Biochemist: The target is an NADPH-dependent FMN reductase-like domain-containing protein from Actinomycetes: MLMLVGSLRAGSWTRELVDTVPGLLPAGVEATAYDGLGDLPHYDQDLDGDAAPASVLAFREALRSADALVVATPEYNGSIPGVLKNAIDWASRPRGAAPIDGLPAAVLSVSPSPRGAQWAREDLVKVLRVAGAQPLEDALGVATVHEAVVDGAITDADVEAALRLLVGRLVAAGRERQAA

The starting antibody Fv is: VH: EVKLHQSGAELVNPGASVKISCKAPGYLGLFEFTEWVKQRPGHGLEWIGEILPIRGIANYNEKFKDKATFTADTSSNTAYMQLSSLTSDDSAVYYCAKIVFRYWGQGTTVTVSS VL: DIELTQSPSSMYASLGERVTITCKASQDINNRLNWFQQKPGKSPKTLIYHADMLKDGVPSRFSGSGSGQDYSLIISSLEFEDMGIYYCLQLGYDHNTFGGGTKLELK

Structure prediction before any mutation:
Amino acid sequence: MLMLVGSLRAGSWTRELVDTVPGLLPAGVEATAYDGLGDLPHYDQDLDGDAAPASVLAFREALRSADALVVATPEYNGSIPGVLKNAIDWASRPRGAAPIDGLPAAVLSVSPSPRGAQWAREDLVKVLRVAGAQPLEDALGVATVHEAVVDGAITDADVEAALRLLVGRLVAAGRERQAA
Amino acid sequence: EVKLHQSGAELVNPGASVKISCKAPGYLGLFEFTEWVKQRPGHGLEWIGEILPIRGIANYNEKFKDKATFTADTSSNTAYMQLSSLTSDDSAVYYCAKIVFRYWGQGTTVTVSS
Amino acid sequence: DIELTQSPSSMYASLGERVTITCKASQDINNRLNWFQQKPGKSPKTLIYHADMLKDGVPSRFSGSGSGQDYSLIISSLEFEDMGIYYCLQLGYDHNTFGGGTKLELK
Repeated sequence: MLMLVGSLRAGSWTRELVDTVPGLLPAGVEATAYDGLGDLPHYDQDLDGDAAPASVLAFREALRSADALVVATPEYNGSIPGVLKNAIDWASRPRGAAPIDGLPAAVLSVSPSPRGAQWAREDLVKVLRVAGAQPLEDALGVATVHEAVVDGAITDADVEAALRLLVGRLVAAGRERQAA
Repeated sequence: EVKLHQSGAELVNPGASVKISCKAPGYLGLFEFTEWVKQRPGHGLEWIGEILPIRGIANYNEKFKDKATFTADTSSNTAYMQLSSLTSDDSAVYYCAKIVFRYWGQGTTVTVSS
Repeated sequence: DIELTQSPSSMYASLGERVTITCKASQDINNRLNWFQQKPGKSPKTLIYHADMLKDGVPSRFSGSGSGQDYSLIISSLEFEDMGIYYCLQLGYDHNTFGGGTKLELK
């Protein structure tokens, strides 16, 4: 399981929530957060092909090795952050053989606001689907996240239960893909 | 196929109050707003307002702010709308919806006798 | 508040015909628009969310398009079961608005 965090900022609410995911996984399931999103160059079709940068090749290899994705996002300007969109742009190539193709994905959005980054969550599901991933229809938004996660721990039992359910569905989807 | 379950039809007197429930299975949309919608016979859909069940935060259409009051019970994933000071104009079918209006309840008919 | 003008208010169409229903917002709503179908005596059923995302289980003859202030629901080849009333909805931060509806009847 590979985890993408749409915030580069240390101590972001998005990163704090994602850091709780490994403790929710069943035995034998590994989770790895990808730390290199900030190292990806801006998507450039001229760079995509014969001379793809090393950071892009490493990211694509991490995706090829994953059985499922967790993608977590805040909301910037009513949508997903540029760094996350850029990563997905690279992940959706090469066409017809992209490393993101067919990967089940769980979508998480977080915000201190009551909407829980609703617009970014919806955009991310659409972007992942168009890119060739298989996002779960039931994405999770964590509204008022500052009340739900304190010092790297989920303090809201309902948030924990919902996240466990989402992660459990993702693990099942990843295993079905392997068996196919 | 996921359905929200609303409480049954109500026949009430003018001036009374009524409380409508909307139950979702499990944790479905608990962290998203539950929407409330009015439809009078032969009329279109009208947004009443919404409540975030996990926090009790509500937004009301200004037209309904003195008519409707929203509450929620997170342990049962049930939202409630209370309509007060009922008049014949309040006779309608009331719907709930969740997850950005992607799931709807079956509707609750309120009839205010005249 | 944002106004939605839905057009036409009613229309007749033949089986197999391409049908287009439009929804115009008073300002840019950035694809925050859903489409619903309602049959007599039934609750609304979601067809399209986020302007052009087809809800799972909805027939592929339905599609949504548009951006900014102008949006359309398209039925590529009308079937008998598609008769009913169609609504658009804009979704705001703290206020939502339905269009006036379009009644679709068999010609």

How does it sit?

Structural biologist: The heavy chain covers the target's Pro114–Arg115 loop, the strand at Leu140 and the helix around Asp158. The light chain lies mainly along the helix carrying Trp119 and Lys126. Numbering is sequential along each chain, and antibody residues are marked heavy or light. All structures and binding changes here are computed, not measured.

Biochemist: Heavy Leu52, in CDR-H2, rests against target Pro114. Is the effect of leucine 52 to phenylalanine on affinity positive, negative or null?

Structural biologist: Strongly negative, in the prediction. No reliable bound arrangement emerges, perhaps because the ring is too bulky beside this loop.

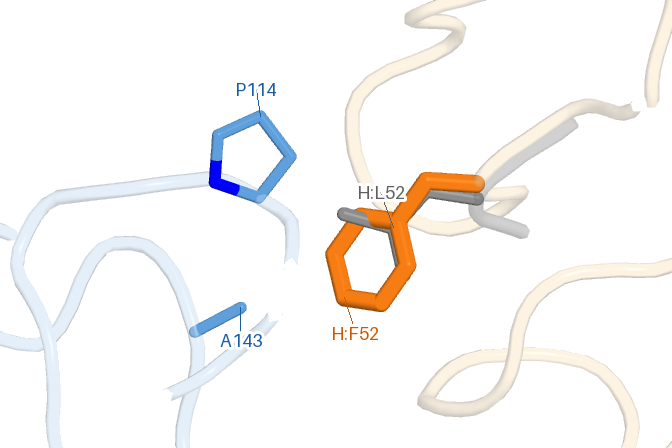
Heavy leucine 52 to phenylalanine near Pro114 and Ala143, with the old side chain gray, the new orange and target residues blue. Here and below, any dashes link polar atoms that lie close in one sampled model; the text follows the consensus of the predictions, so the two can differ.

Biochemist: Heavy Arg55, in CDR-H2, hydrogen-bonds to target Thr144 and forms salt bridges with Glu147 and Asp156. Would arginine 55 to histidine give a stronger or weaker binder?

Structural biologist: Much weaker, as modelled, with no dependable placement. Histidine is shorter and mostly neutral, so it probably cannot serve those carboxylates.

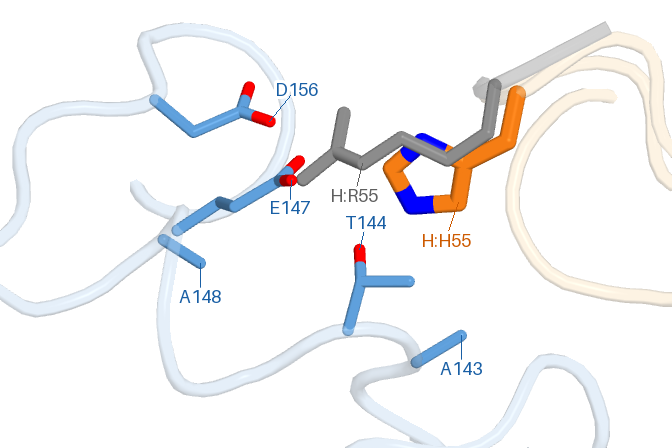
Heavy arginine 55 to histidine near Thr144, Glu147 and Asp156.

Biochemist: Heavy Phe33, in CDR-H1, lies against target Pro114 and Arg115. Predict what phenylalanine 33 to aspartate does to complex formation.

Structural biologist: It is predicted to be heavily disfavoured, and the pose is uncertain. A small carboxylate presumably cannot replace the ring's broad surface.

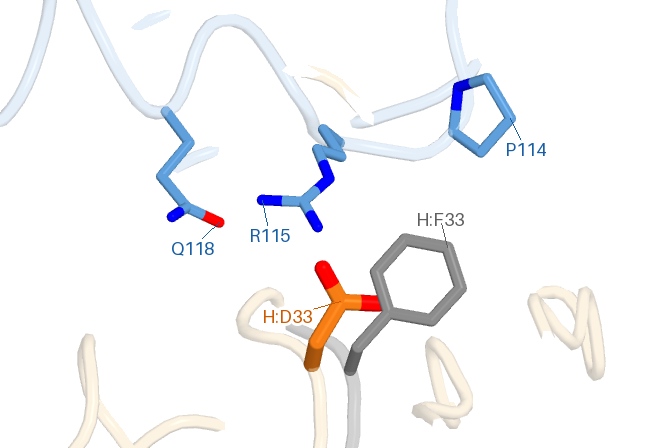
Heavy phenylalanine 33 to aspartate near Pro114 and Arg115.

Biochemist: Light Met53, in CDR-L2, leans on target Lys126 and Arg129. What is the effect of methionine 53 to glutamine?

Structural biologist: Predicted affinity falls sharply, and no convincing complex forms. Lysine and arginine have hydrocarbon stems, which may suit methionine better than a polar amide.

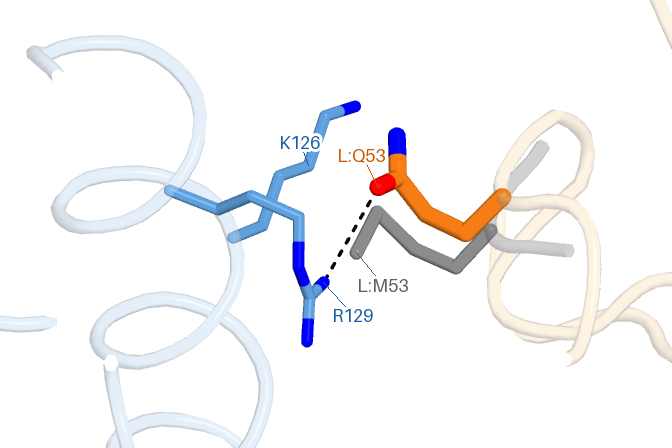
Light methionine 53 to glutamine near Lys126 and Arg129.

Biochemist: Heavy Glu32, in CDR-H1, forms a salt bridge with target Arg121. Stronger or weaker with glutamate 32 to leucine?

Structural biologist: Far weaker, by prediction, without a trustworthy pose. Leucine would leave that arginine without its charged partner.

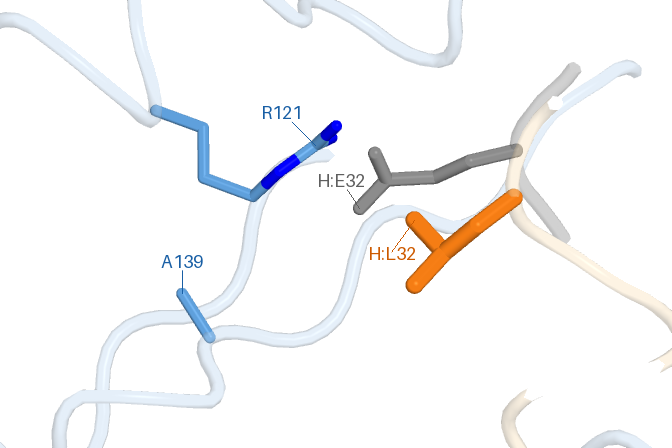
Heavy glutamate 32 to leucine near Arg121.

Biochemist: Heavy Leu30, in CDR-H1, touches target Asp158. How does complex formation respond to leucine 30 to asparagine?

Structural biologist: It is predicted to be greatly favoured, and this design becomes the current lead. Heavy Asn30 makes no lasting target contact, but heavy Tyr27 now reaches target Leu165. Removing a greasy group from beside a carboxylate may let the loop settle better.

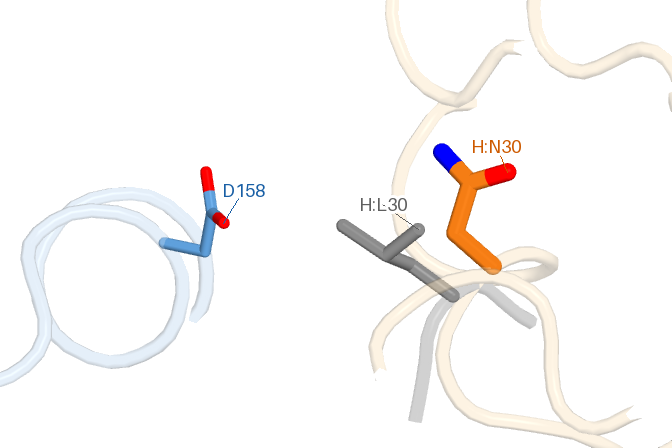
Heavy leucine 30 to asparagine near Asp158.

Biochemist: In this lead, heavy Arg55 hydrogen-bonds to target Thr144 and the Ala143 backbone, and pairs with Asp156. Is arginine 55 to glutamine positive, negative or null?

Structural biologist: Strongly negative for predicted affinity, with no settled binding mode. Glutamine can donate hydrogen bonds, but like histidine it lacks arginine's reach and full charge, which seem to matter here.

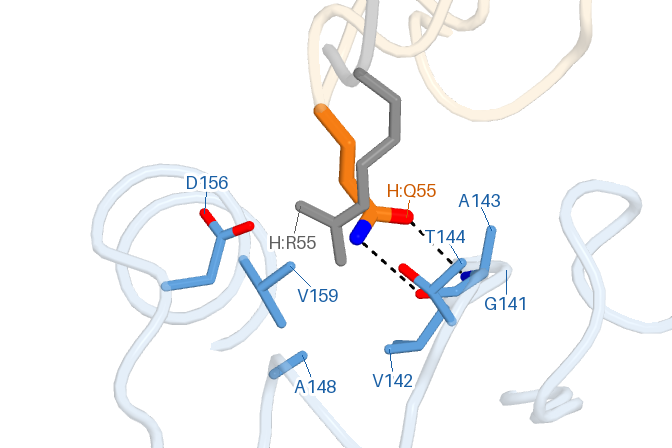
Heavy arginine 55 to glutamine near Ala143, Thr144 and Asp156.

Biochemist: Heavy Gly29, in CDR-H1, has no persistent target contact. Would glycine 29 to tryptophan bind more strongly or more weakly?

Structural biologist: More strongly, the prediction says, so it joins heavy Asn30 in the current lead. The tryptophan only grazes target Asp138, while heavy Tyr27 gains a hydrogen bond to the Asp158 backbone. The benefit may be indirect, with a less flexible loop positioning that tyrosine.

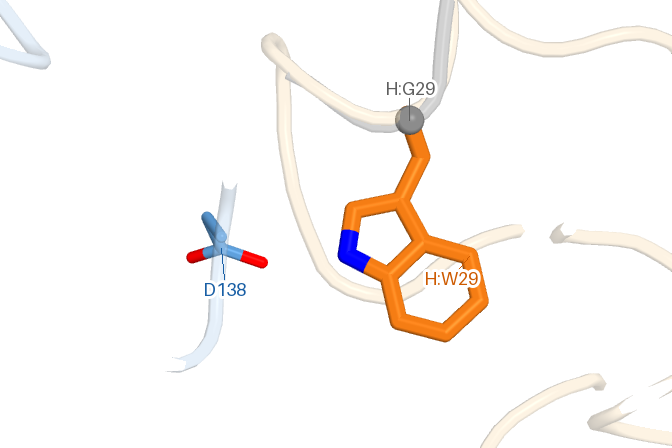
Heavy glycine 29 to tryptophan near Asp138.

Biochemist: Light Asp56, in CDR-L2, now forms a salt bridge with target Arg129. What do you predict for aspartate 56 to glutamate?

Structural biologist: Complex formation is predicted to be about unaffected, so the lead stands. The glutamate holds no regular target contact, suggesting that this bridge contributes little.

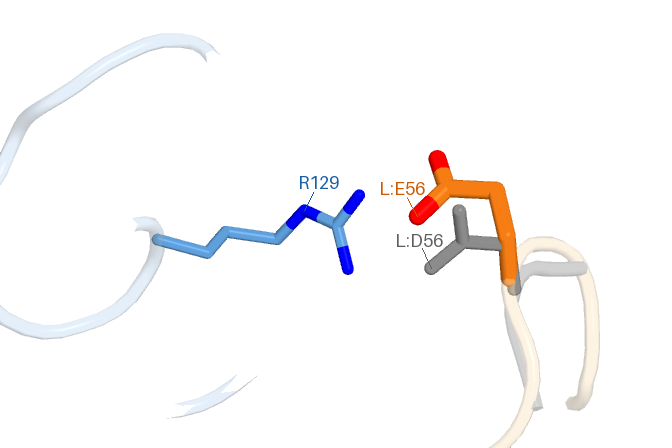
Light aspartate 56 to glutamate near Arg129.

Biochemist: Heavy Tyr27, in CDR-H1, hydrogen-bonds to target Asp158 and its backbone, and lies across Ala161, Ala162 and Leu165. What is the effect of tyrosine 27 to aspartate?

Structural biologist: Negative for predicted affinity. The aspartate just brushes Leu165, although light Tyr93 gains a hydrogen bond to target Ser113. Losing the ring's cover of that nonpolar helix face is the likely cost.

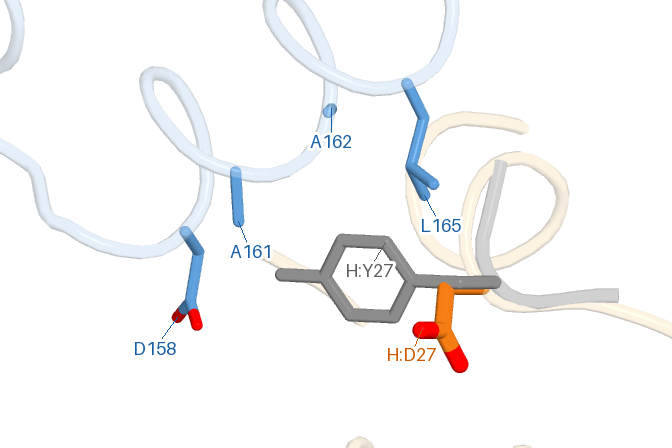
Heavy tyrosine 27 to aspartate near Asp158, Ala161, Ala162 and Leu165.

Biochemist: Back to heavy Glu32, paired with target Arg121. Stronger or weaker with glutamate 32 to aspartate?

Structural biologist: Neither; predicted binding is comparable, and the lead keeps glutamate. The salt bridge survives. Taken with the leucine result, that suggests charge matters more than length.

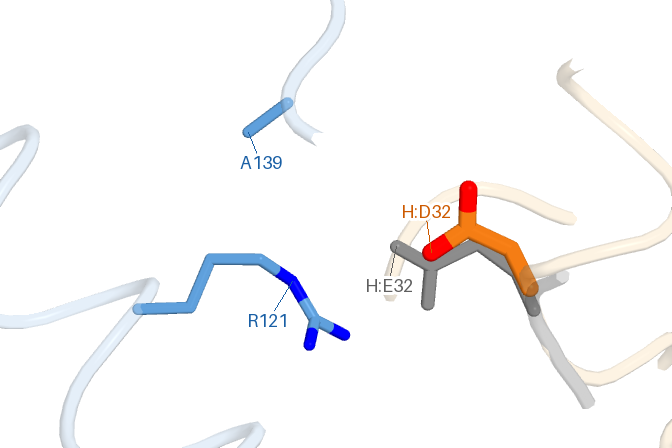
Heavy glutamate 32 to aspartate near Arg121.

Biochemist: Return to heavy Tyr27 on the target's Asp158 helix. Predict the outcome of tyrosine 27 to serine.

Structural biologist: Complex formation is predicted to be strongly disfavoured. Serine hardly reaches Leu165, and heavy Val100 and light Leu91 both lose target Trp119. Light Arg32 gains a salt bridge to target Asp123, while light Asp56 nears the like-charged Glu137. Apparently a hydroxyl without the ring is not enough, and the wider interface shifts.

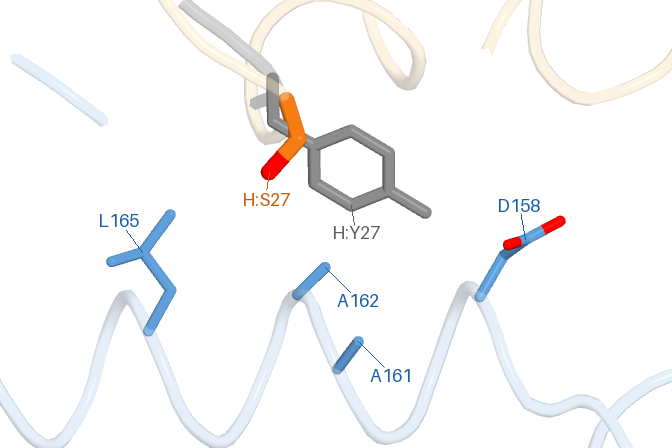
Heavy tyrosine 27 to serine near Asp158, Ala161, Ala162 and Leu165.

Biochemist: Heavy Phe33 still rests on target Pro114 and Arg115. Is phenylalanine 33 to proline positive, negative or null?

Structural biologist: Negative, as computed. Proline gives up both contacts and only skims target Gln118, while heavy Glu32 comes close to target Glu122. Lost packing and charge repulsion probably both contribute.

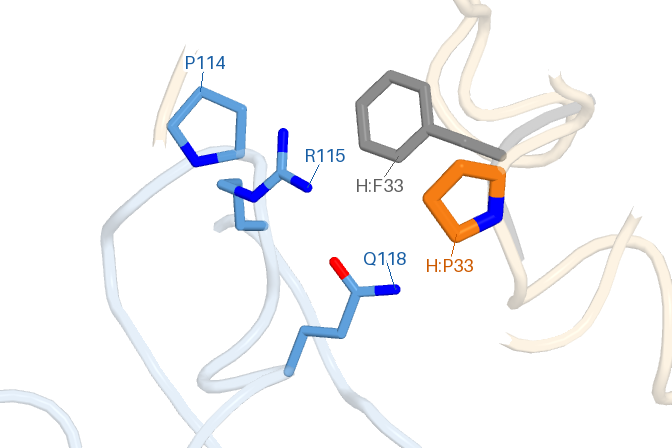
Heavy phenylalanine 33 to proline near Pro114, Arg115 and Gln118.

Biochemist: At the same heavy position, would phenylalanine 33 to leucine be stronger or weaker?

Structural biologist: Much weaker, in the model. Leucine keeps target Arg115 but loses Pro114. Light Tyr93 stops packing against Arg115, though the light Gly92 backbone gains a hydrogen bond to it. All the replacements point to a need for the flat aromatic ring, but the contacts don't explain why proline costs less.

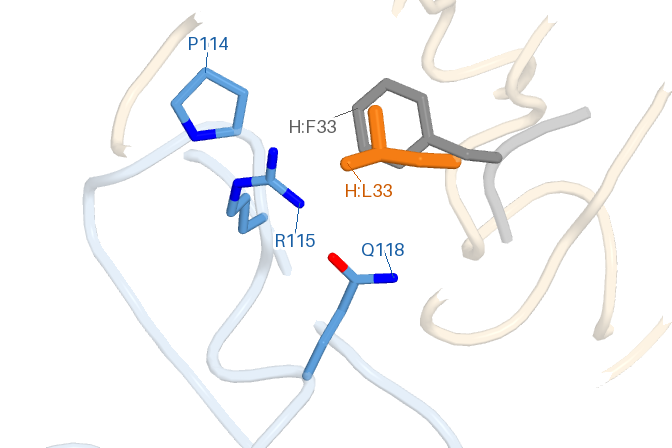
Heavy phenylalanine 33 to leucine near Pro114, Arg115 and Gln118.

Biochemist: Heavy Glu50, in CDR-H2, forms a salt bridge with target Arg115. What does glutamate 50 to arginine do to complex formation?

Structural biologist: It is predicted to change little, and the lead is retained. The new arginine sits near Arg115's like charge, heavy Tyr27 loses its bond to the target backbone, and heavy Val100 leaves target Trp119. Light Arg32 gains a salt bridge to target Asp123, which might compensate, but the contacts don't really account for this tolerance.

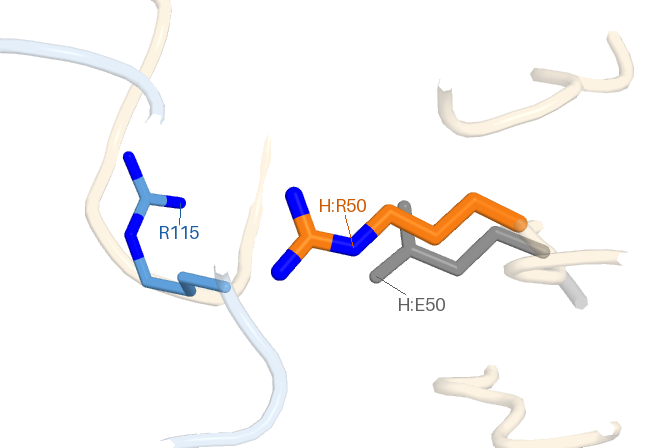
Heavy glutamate 50 to arginine near Arg115.

Biochemist: Heavy Phe31, in CDR-H1, nestles among target Leu140, Asp158, Val159 and Ala162. What is the effect of phenylalanine 31 to tyrosine?

Structural biologist: Negative for predicted affinity. Tyrosine keeps most of the packing and adds hydrogen bonds to the Asp158 and Val159 backbone. These may not repay the cost of burying a hydroxyl in a largely nonpolar pocket.

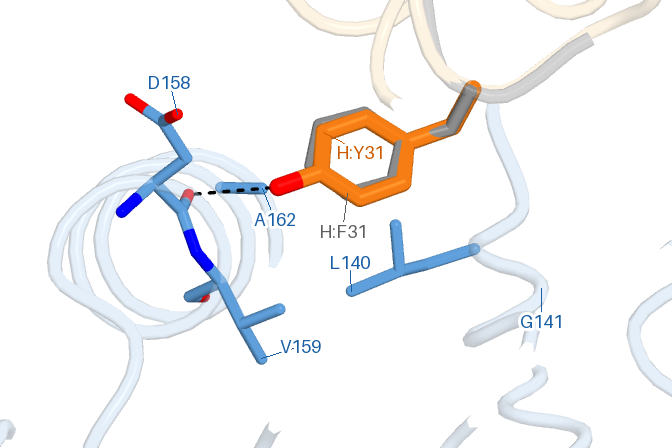
Heavy phenylalanine 31 to tyrosine near Leu140, Asp158, Val159 and Ala162.

Biochemist: Which design comes out best overall?

Structural biologist: The one with two heavy-chain mutations, leucine 30 to asparagine and glycine 29 to tryptophan. It is predicted to bind far better than the start, though its modelled interface is only moderately certain. Its sequence is: VH: EVKLHQSGAELVNPGASVKISCKAPGYLWNFEFTEWVKQRPGHGLEWIGEILPIRGIANYNEKFKDKATFTADTSSNTAYMQLSSLTSDDSAVYYCAKIVFRYWGQGTTVTVSS VL: DIELTQSPSSMYASLGERVTITCKASQDINNRLNWFQQKPGKSPKTLIYHADMLKDGVPSRFSGSGSGQDYSLIISSLEFEDMGIYYCLQLGYDHNTFGGGTKLELK

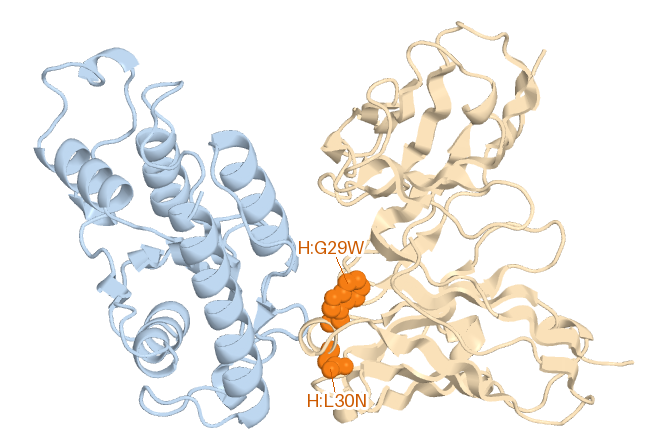
The final complex, with the target pale blue, the antibody pale orange and the side chains that differ from the start as orange spheres.

Biochemist: So what does this target want from a binder?

Structural biologist: The predictions favour aromatic rings in CDR-H1: heavy Tyr27 along the Asp158 helix, heavy Phe31 in the pocket by Leu140, and heavy Phe33 against Pro114 and Arg115. They favour heavy Arg55 facing Asp156 and either acidic residue at heavy 32 facing Arg121. Heavy Leu52 and light Met53 supply flexible nonpolar contact. Asparagine at heavy 30 and tryptophan at heavy 29 seem to help by arranging the loop, while heavy 50 and light 56 tolerate the changes tried. Avoid trading those rings for smaller side chains, neutralising heavy 32 or 55, enlarging heavy 52, or adding polarity at heavy 31 or light 53.